The target was a chemoreceptor zinc-binding domain-containing protein from Rhodocyclales.

Target sequence: MTLEIIEAAIDRHLDWVKRFRSALAGTSDKDFDIDLVDDDTACELGKWLANPETKVLLGNDYLNRTTALHGTFHEIAGAVVASMQANDPEEVTQGLIDALVDLSKSLIEFLEFARRQLSGAPREWKV

Starting minibinder sequence: SSLLSDEGISEAARKAFKKYEKIKKALEAMFKALKEAMEKYGEDDEEAIKKVFDKNWDKFLKVL

Modelled complex:
């Protein structure tokens, strides 16, 4: 269950990366809405984090930490769109896409690491 | 890659790269500390690992 949601989040974020790369290469539409890309509540992970059952599963502290990390991912994704719309050199926008991929991998590794530490113990740990 | 320059780079891109570098360094430090704690205390010492996790998480949140 928690692993399935993390895997779905990985797939969704990789789809964003594919869309950004296609738009930059000129093989698809660059007409992104920055407000929608910035909106971490619209993606599947954001919807899962907002679900009341997720608070029961993760606990308040872990939920808040995960939500903050996810929101930062969307801030940088919005910067990719803003960079394309500002007509930054292609290598600059590509560098942002590479940064987003690297952050996504690090975030997912963190989430899986934390999930592994929490799965066998109560998640009412205090911060 | 250090291909970035200030010439012709939007402020959105420049700010995002700066924030990314701070976050990446903080994440790498946190993962290293967690990995070292698991090697030192054993993967089964949940209380010791939780202390390391919580301390590094608080530092990481200040970067965000």
């Amino acid at each position: 269950m928690t692993l399935e949601i993390i895997e779905a989040a990985i797939d969704r974020h990789l789809d964003w990366v594919k869309r950004f790369r296609s738009a930059l290469a000129g093989t698809s539409d660059k007409d992104f809405d920055i407000d929608l890309v910035d909106d971490d509540t619209a993606c599947e992970l954001g919807k899962w984090l907002a679900n009341p059952e997720t608070k029961v599963l993760l606990g308040n502290d872990y939920l808040n930490r995960t939500t903050a990390l996810h929101g930062t991912f969307h801030e940088i994704a919005g910067a990719v769109v803003a960079s394309m719309q500002a007509n930054d050199p292609e290598e600059v926008t590509q560098g942002l896409i590479d940064a987003l991929v690297d952050l996504s991998k690090s975030l997912i590794e963190f989430l899986e690491f934390a999930r592994r530490q929490l799965s066998g113990a109560p998640r009412e740990w205090k911060v | 890659s250090s291909l970035l320059s200030d010439e012709g780079i939007s402020e959105a891109a420049r700010k995002a790269f700066k924030k990314y570098e701070k976050i990446k360094k903080a994440l790498e430090a946190m993962f290293k500390a967690l990995k070292e704690a698991m090697e030192k205390y054993g993967e089964d010492d949940e209380e010791a690992i939780k202390k390391v996790f919580d301390k590094n998480w608080d530092k990481f949140l200040k970067v965000l």

All structures and binding outcomes here were predicted by computation, and none was measured.

## Step 1: A13M/K24N

In the A13M/K24N variant, predicted recognition of the target was far poorer than in the starting design, which remained the reference. Binder A13 had lightly touched target S83, D88, V92 and L96, while K24 had formed a salt bridge with target D102. The variant could not be placed reliably, so crowding by methionine and loss of the charge pair were only possible explanations.

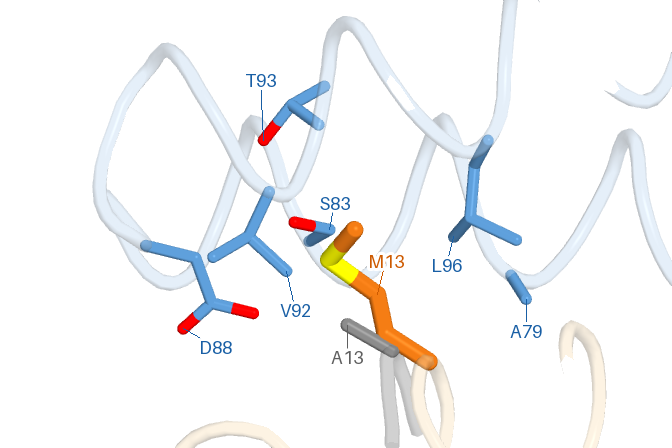
A13M, with the old side chain gray, the new one orange, and target residues including S83, D88, V92 and L96 blue. Each close-up shows one of several predicted models, with close polar atoms joined by dashes; some don't hold up in repeat predictions, and the text doesn't count them.

## Step 2: Y20K

The Y20K variant was predicted to associate less readily than the reference. In the binder's first helix, Y20 had rested against target A99, D102 and L103 and hydrogen-bonded to D102. No dependable complex emerged with lysine, suggesting that a complementary charge could not replace the ring and its hydroxyl.

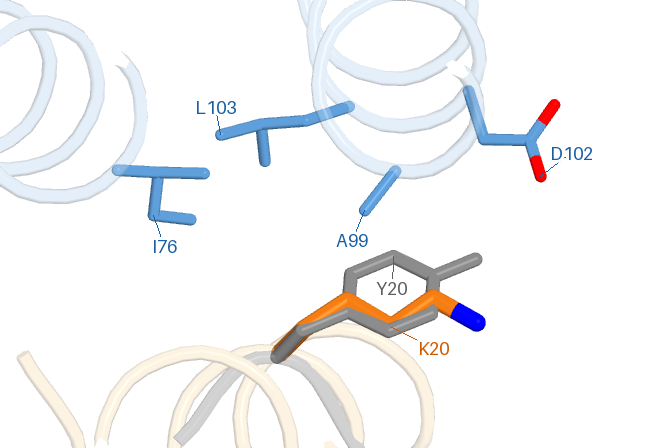
Y20K beside target A99, D102 and L103.

## Step 3: F17I/K19L/K24E

F17I/K19L/K24E hurt predicted binding and left the binder's position uncertain. Binder F17 had covered target V92, G95 and L96, while K19 and K24 had paired with target E75 and D102. Losing the ring and both positive charges, with an acid now near D102, offered several inseparable causes.

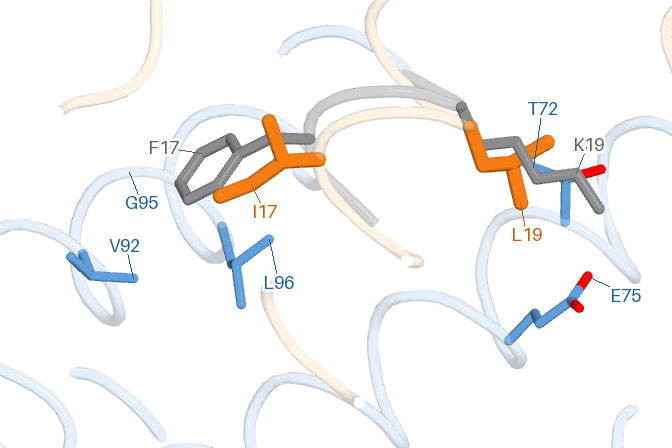
F17I and K19L with target E75, V92, G95 and L96.

## Step 4: E46H

E46H gave a likely better binder and became the reference. In the second helix, glutamate had leaned on target W125, whereas histidine lay against target G120. Binder F53 also gained contact with target R65 as binder D54 lost its salt bridge to that arginine, so the benefit may have involved resettling along the helix.

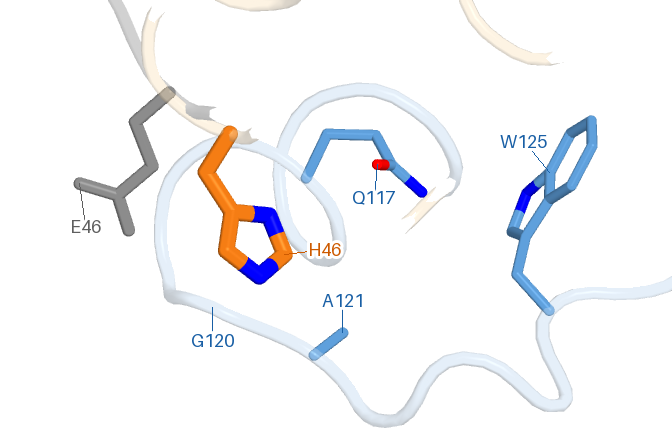
E46H near target G120 and W125.

## Step 5: L4F/K24R

L4F/K24R was predicted to enhance binding, and both mutations were kept. Binder K24 had only grazed target D102 in the reference, but arginine formed a salt bridge with it and a hydrogen bond to target S106. Loop position 4 made no lasting contact either way, leaving arginine's broad, hydrogen-donating tip the likelier contributor.

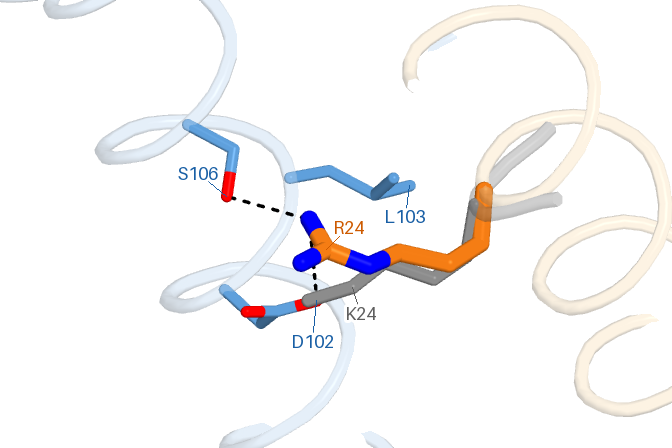
K24R with target D102, L103 and S106.

## Step 6: H46K/W57F

In the H46K/W57F variant, modelled recognition was poorer. Binder W57 had spanned target R65, L69, F110 and L111, but phenylalanine retained only R65. This lost hydrophobic contact perhaps outweighed the hydrogen bond from K46 to the backbone of target Q117, a residue that histidine had merely brushed.

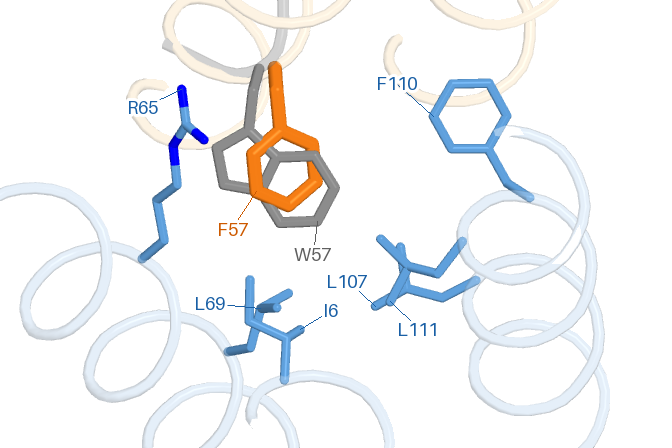
W57F among target R65, L69, F110 and L111.

## Step 7: L34Q

The L34Q variant was expected to associate less readily than the reference. Binder L34 had contacted target F110, F113 and A114, whereas glutamine kept only F113. Binder F31 also traded target F110 for S106. A polar amide apparently suited this nonpolar patch less well than leucine.

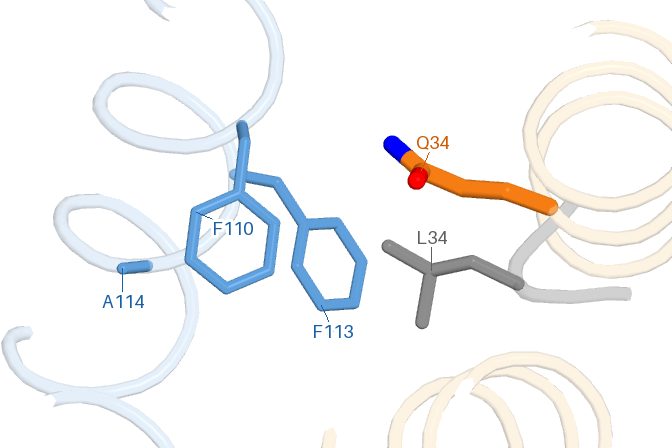
L34Q facing target F110, F113 and A114.

## Step 8: F17M/E39K

F17M/E39K severely hurt predicted binding. Methionine retained target L96 but lost V92 and G95, while binder position 39 had no steady contact before or after. Loss of the flat ring, which can lie close over a helical glycine, was the more plausible cause.

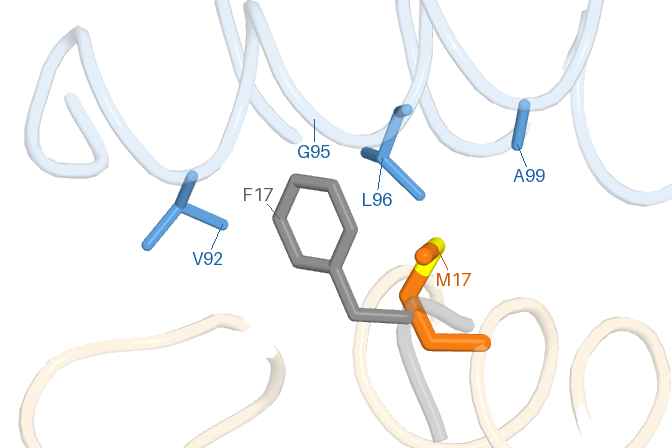
F17M beside target V92, G95 and L96.

## Step 9: M30W/D58Q/L61D

M30W/D58Q/L61D gave a likely poorer binder. Binder position 30 still touched target F110, position 58 still lacked a stable partner, and position 61 exchanged packing against target R65 for a salt bridge. Binder F31 and H46 even gained contacts, so the interactions did not explain the decline.

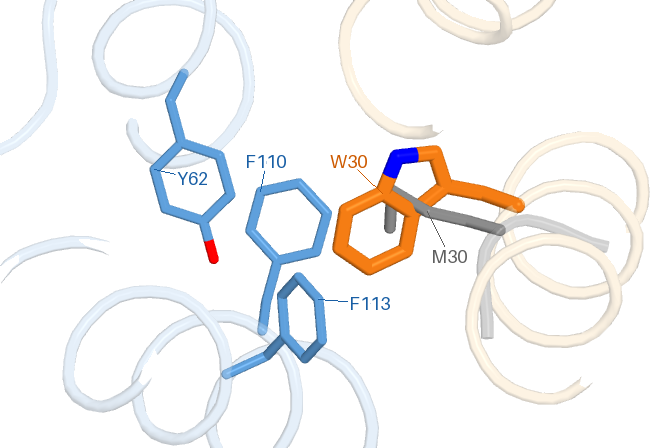
M30W near target Y62, F110 and F113.

## Step 10: M30W/K50L

M30W/K50L was predicted to reduce binding. Tryptophan again preserved contact with target F110, and L50 met target Y62, whereas lysine had skimmed target L118. However, binder D54 approached the like-charged target D61, and binder L64 left target T72. Both variants containing M30W had declined, though neither isolated it.

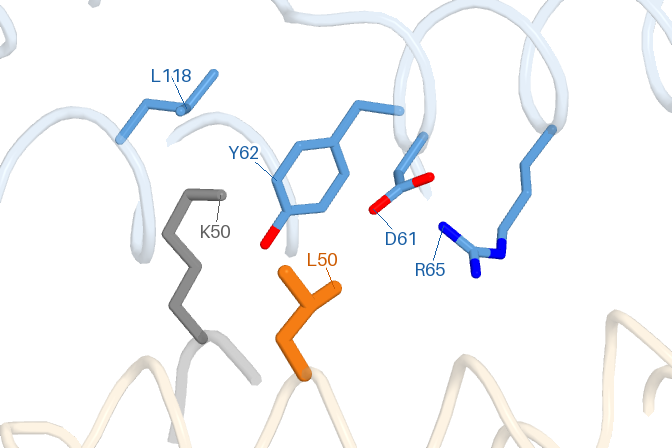
K50L with target D61, Y62 and L118.

## Step 11: L27I/L34I/H46M

In the L27I/L34I/H46M variant, computed recognition was poorer. Binder I27 kept target S106 but lost L107 and F110, and binder I34 lost all steady contact, although M46 reached target R116. Isoleucine branches nearer the backbone than leucine, which may have spoiled the fit.

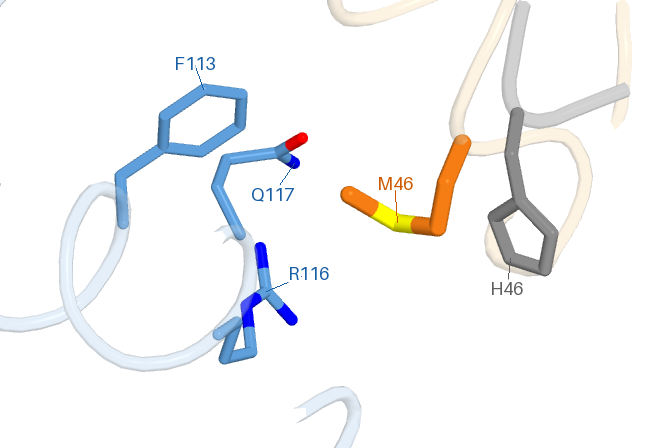
H46M near target F113, R116 and Q117, with the old binder overlaid on the new arrangement.

## Step 12: S10N/H46T

The S10N/H46T variant was predicted to associate far less readily, with no trustworthy bound arrangement. Binder S10 had held target D88 through backbone and side-chain hydrogen bonds, whereas H46 had only brushed target Q117 and L118. Asparagine may have disturbed that loop-to-loop pairing, but position 46 had also mattered in step 4.

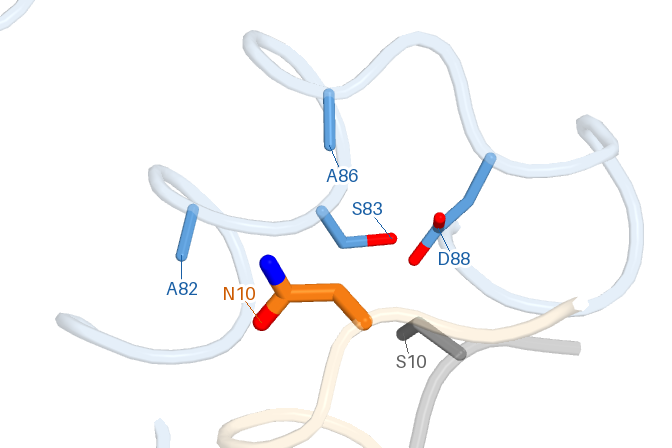
S10N beside target S83, A86 and D88.

## Step 13: L27I/W57Y

L27I/W57Y greatly hurt modelled binding. Binder I27 retained target S106 and L107, while Y57 retained only target R65. Both positions thus lost target F110, suggesting that the two helices had together loosened their hold on this hydrophobic surface.

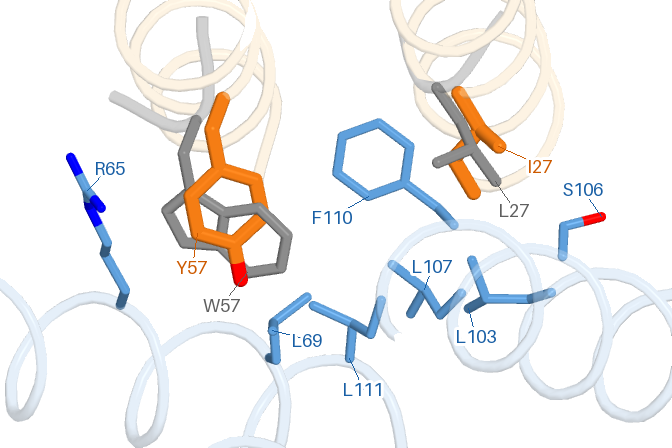
L27I and W57Y with target R65, L69, S106, L107 and F110.

## Step 14: F31K/K50Q/F60L

F31K/K50Q/F60L gave a likely better binder and replaced the reference from step 5. Binder position 31 traded packing against target F110 and F113 for a hydrogen bond to target S106 and a salt bridge with target E109. Position 50, previously scarcely engaged, hydrogen-bonded to target Y62 and Q117, and binder H46 gained a backbone hydrogen bond to Q117. Position 60 lost only glancing contacts. The new polar interactions plausibly helped, but no single mutation could be credited.

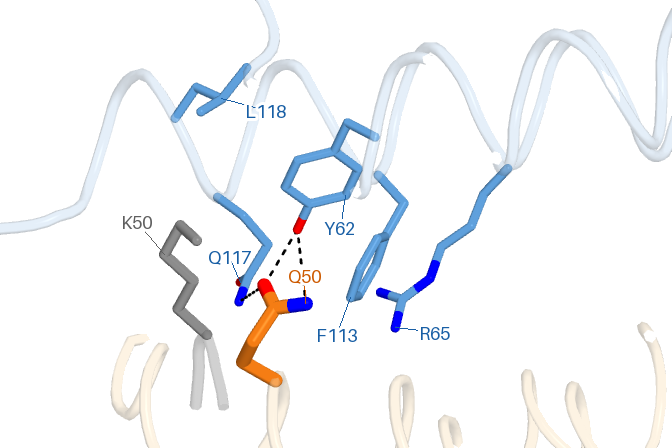
K50Q near target Y62, Q117 and L118.

## Step 15: M38E/L61E

M38E/L61E was predicted to enhance binding and was carried forward. Binder M38 and L61 had made faint contact with target F113 and A68, respectively, and neither glutamate found a steady partner. Direct contacts therefore left the gain unexplained.

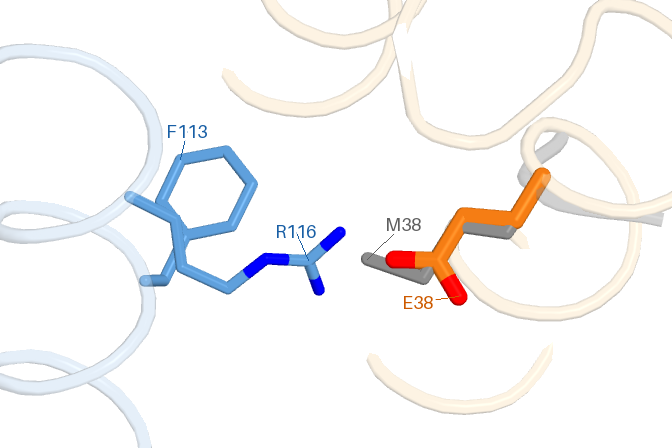
M38E with target F113 and R116.

## Step 16: F53M/W57E

In the F53M/W57E variant, predicted recognition was far poorer. Both binder rings had lain against target R65 and F110, with F53 also reaching target F113. No reliable complex was obtained without them, consistent with the pair anchoring the second helix.

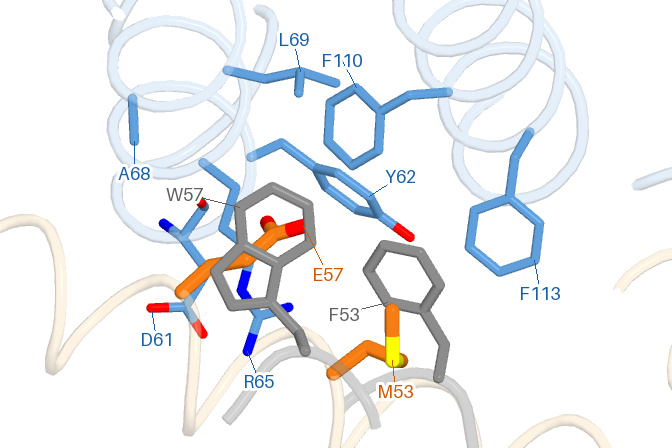
F53M/W57E overlaid on the earlier design's arrangement, near target R65, F110 and F113.

## Step 17: I9R/W57D

The I9R/W57D variant was expected to associate less readily than the reference. Binder position 9 kept its contact with target V92. D57 formed a salt bridge with target R65 but lost target F110, and binder F53 and D54 both lost R65. The new charge pair and some added packing elsewhere apparently did not compensate.

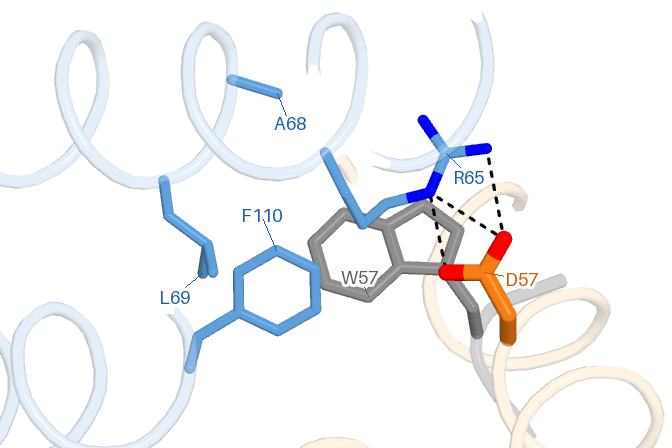
W57D beside target R65, L69 and F110.

## The resulting design

The best design came from step 15. It carried L4F/K24R/F31K/M38E/E46H/K50Q/F60L/L61E and was predicted to bind far better than the start, with a confidently modelled interface.

Final sequence: SSLFSDEGISEAARKAFKKYEKIRKALEAMKKALKEAEEKYGEDDHEAIQKVFDKNWDKLEKVL

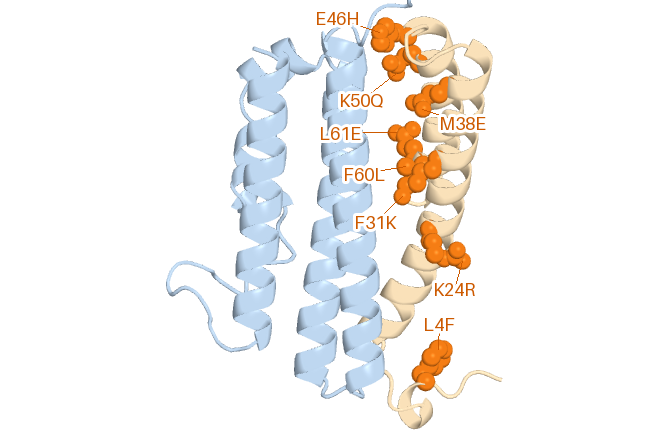
The final complex, with the target pale blue, the binder pale orange, and side chains differing from the start as orange spheres.

The predictions favored aromatic anchors on both binder helices: F17 over target V92, G95 and L96, Y20 against target A99, D102 and L103, and F53 and W57 against target R65 and F110. Leucine appeared preferable at binder positions 27 and 34, with I9, I49 and L64 supplying further nonpolar contact.

Around these anchors, the favored design matched polar partners: binder S10 with target D88, K19 with target E75, K31 with target E109, D54 with target R65, H46 with target Q117, and Q50 with target Y62 and Q117. Binder R24 accompanied a gain, although its salt bridge was not among the final contacts.

The predictions argued against glutamine at binder position 34 and lysine at 20 and, from combined mutations only, against shrinking the other aromatic anchors or enlarging A13, S10 or M30. New polar contacts accompanied better predicted binding when the anchors stayed in place.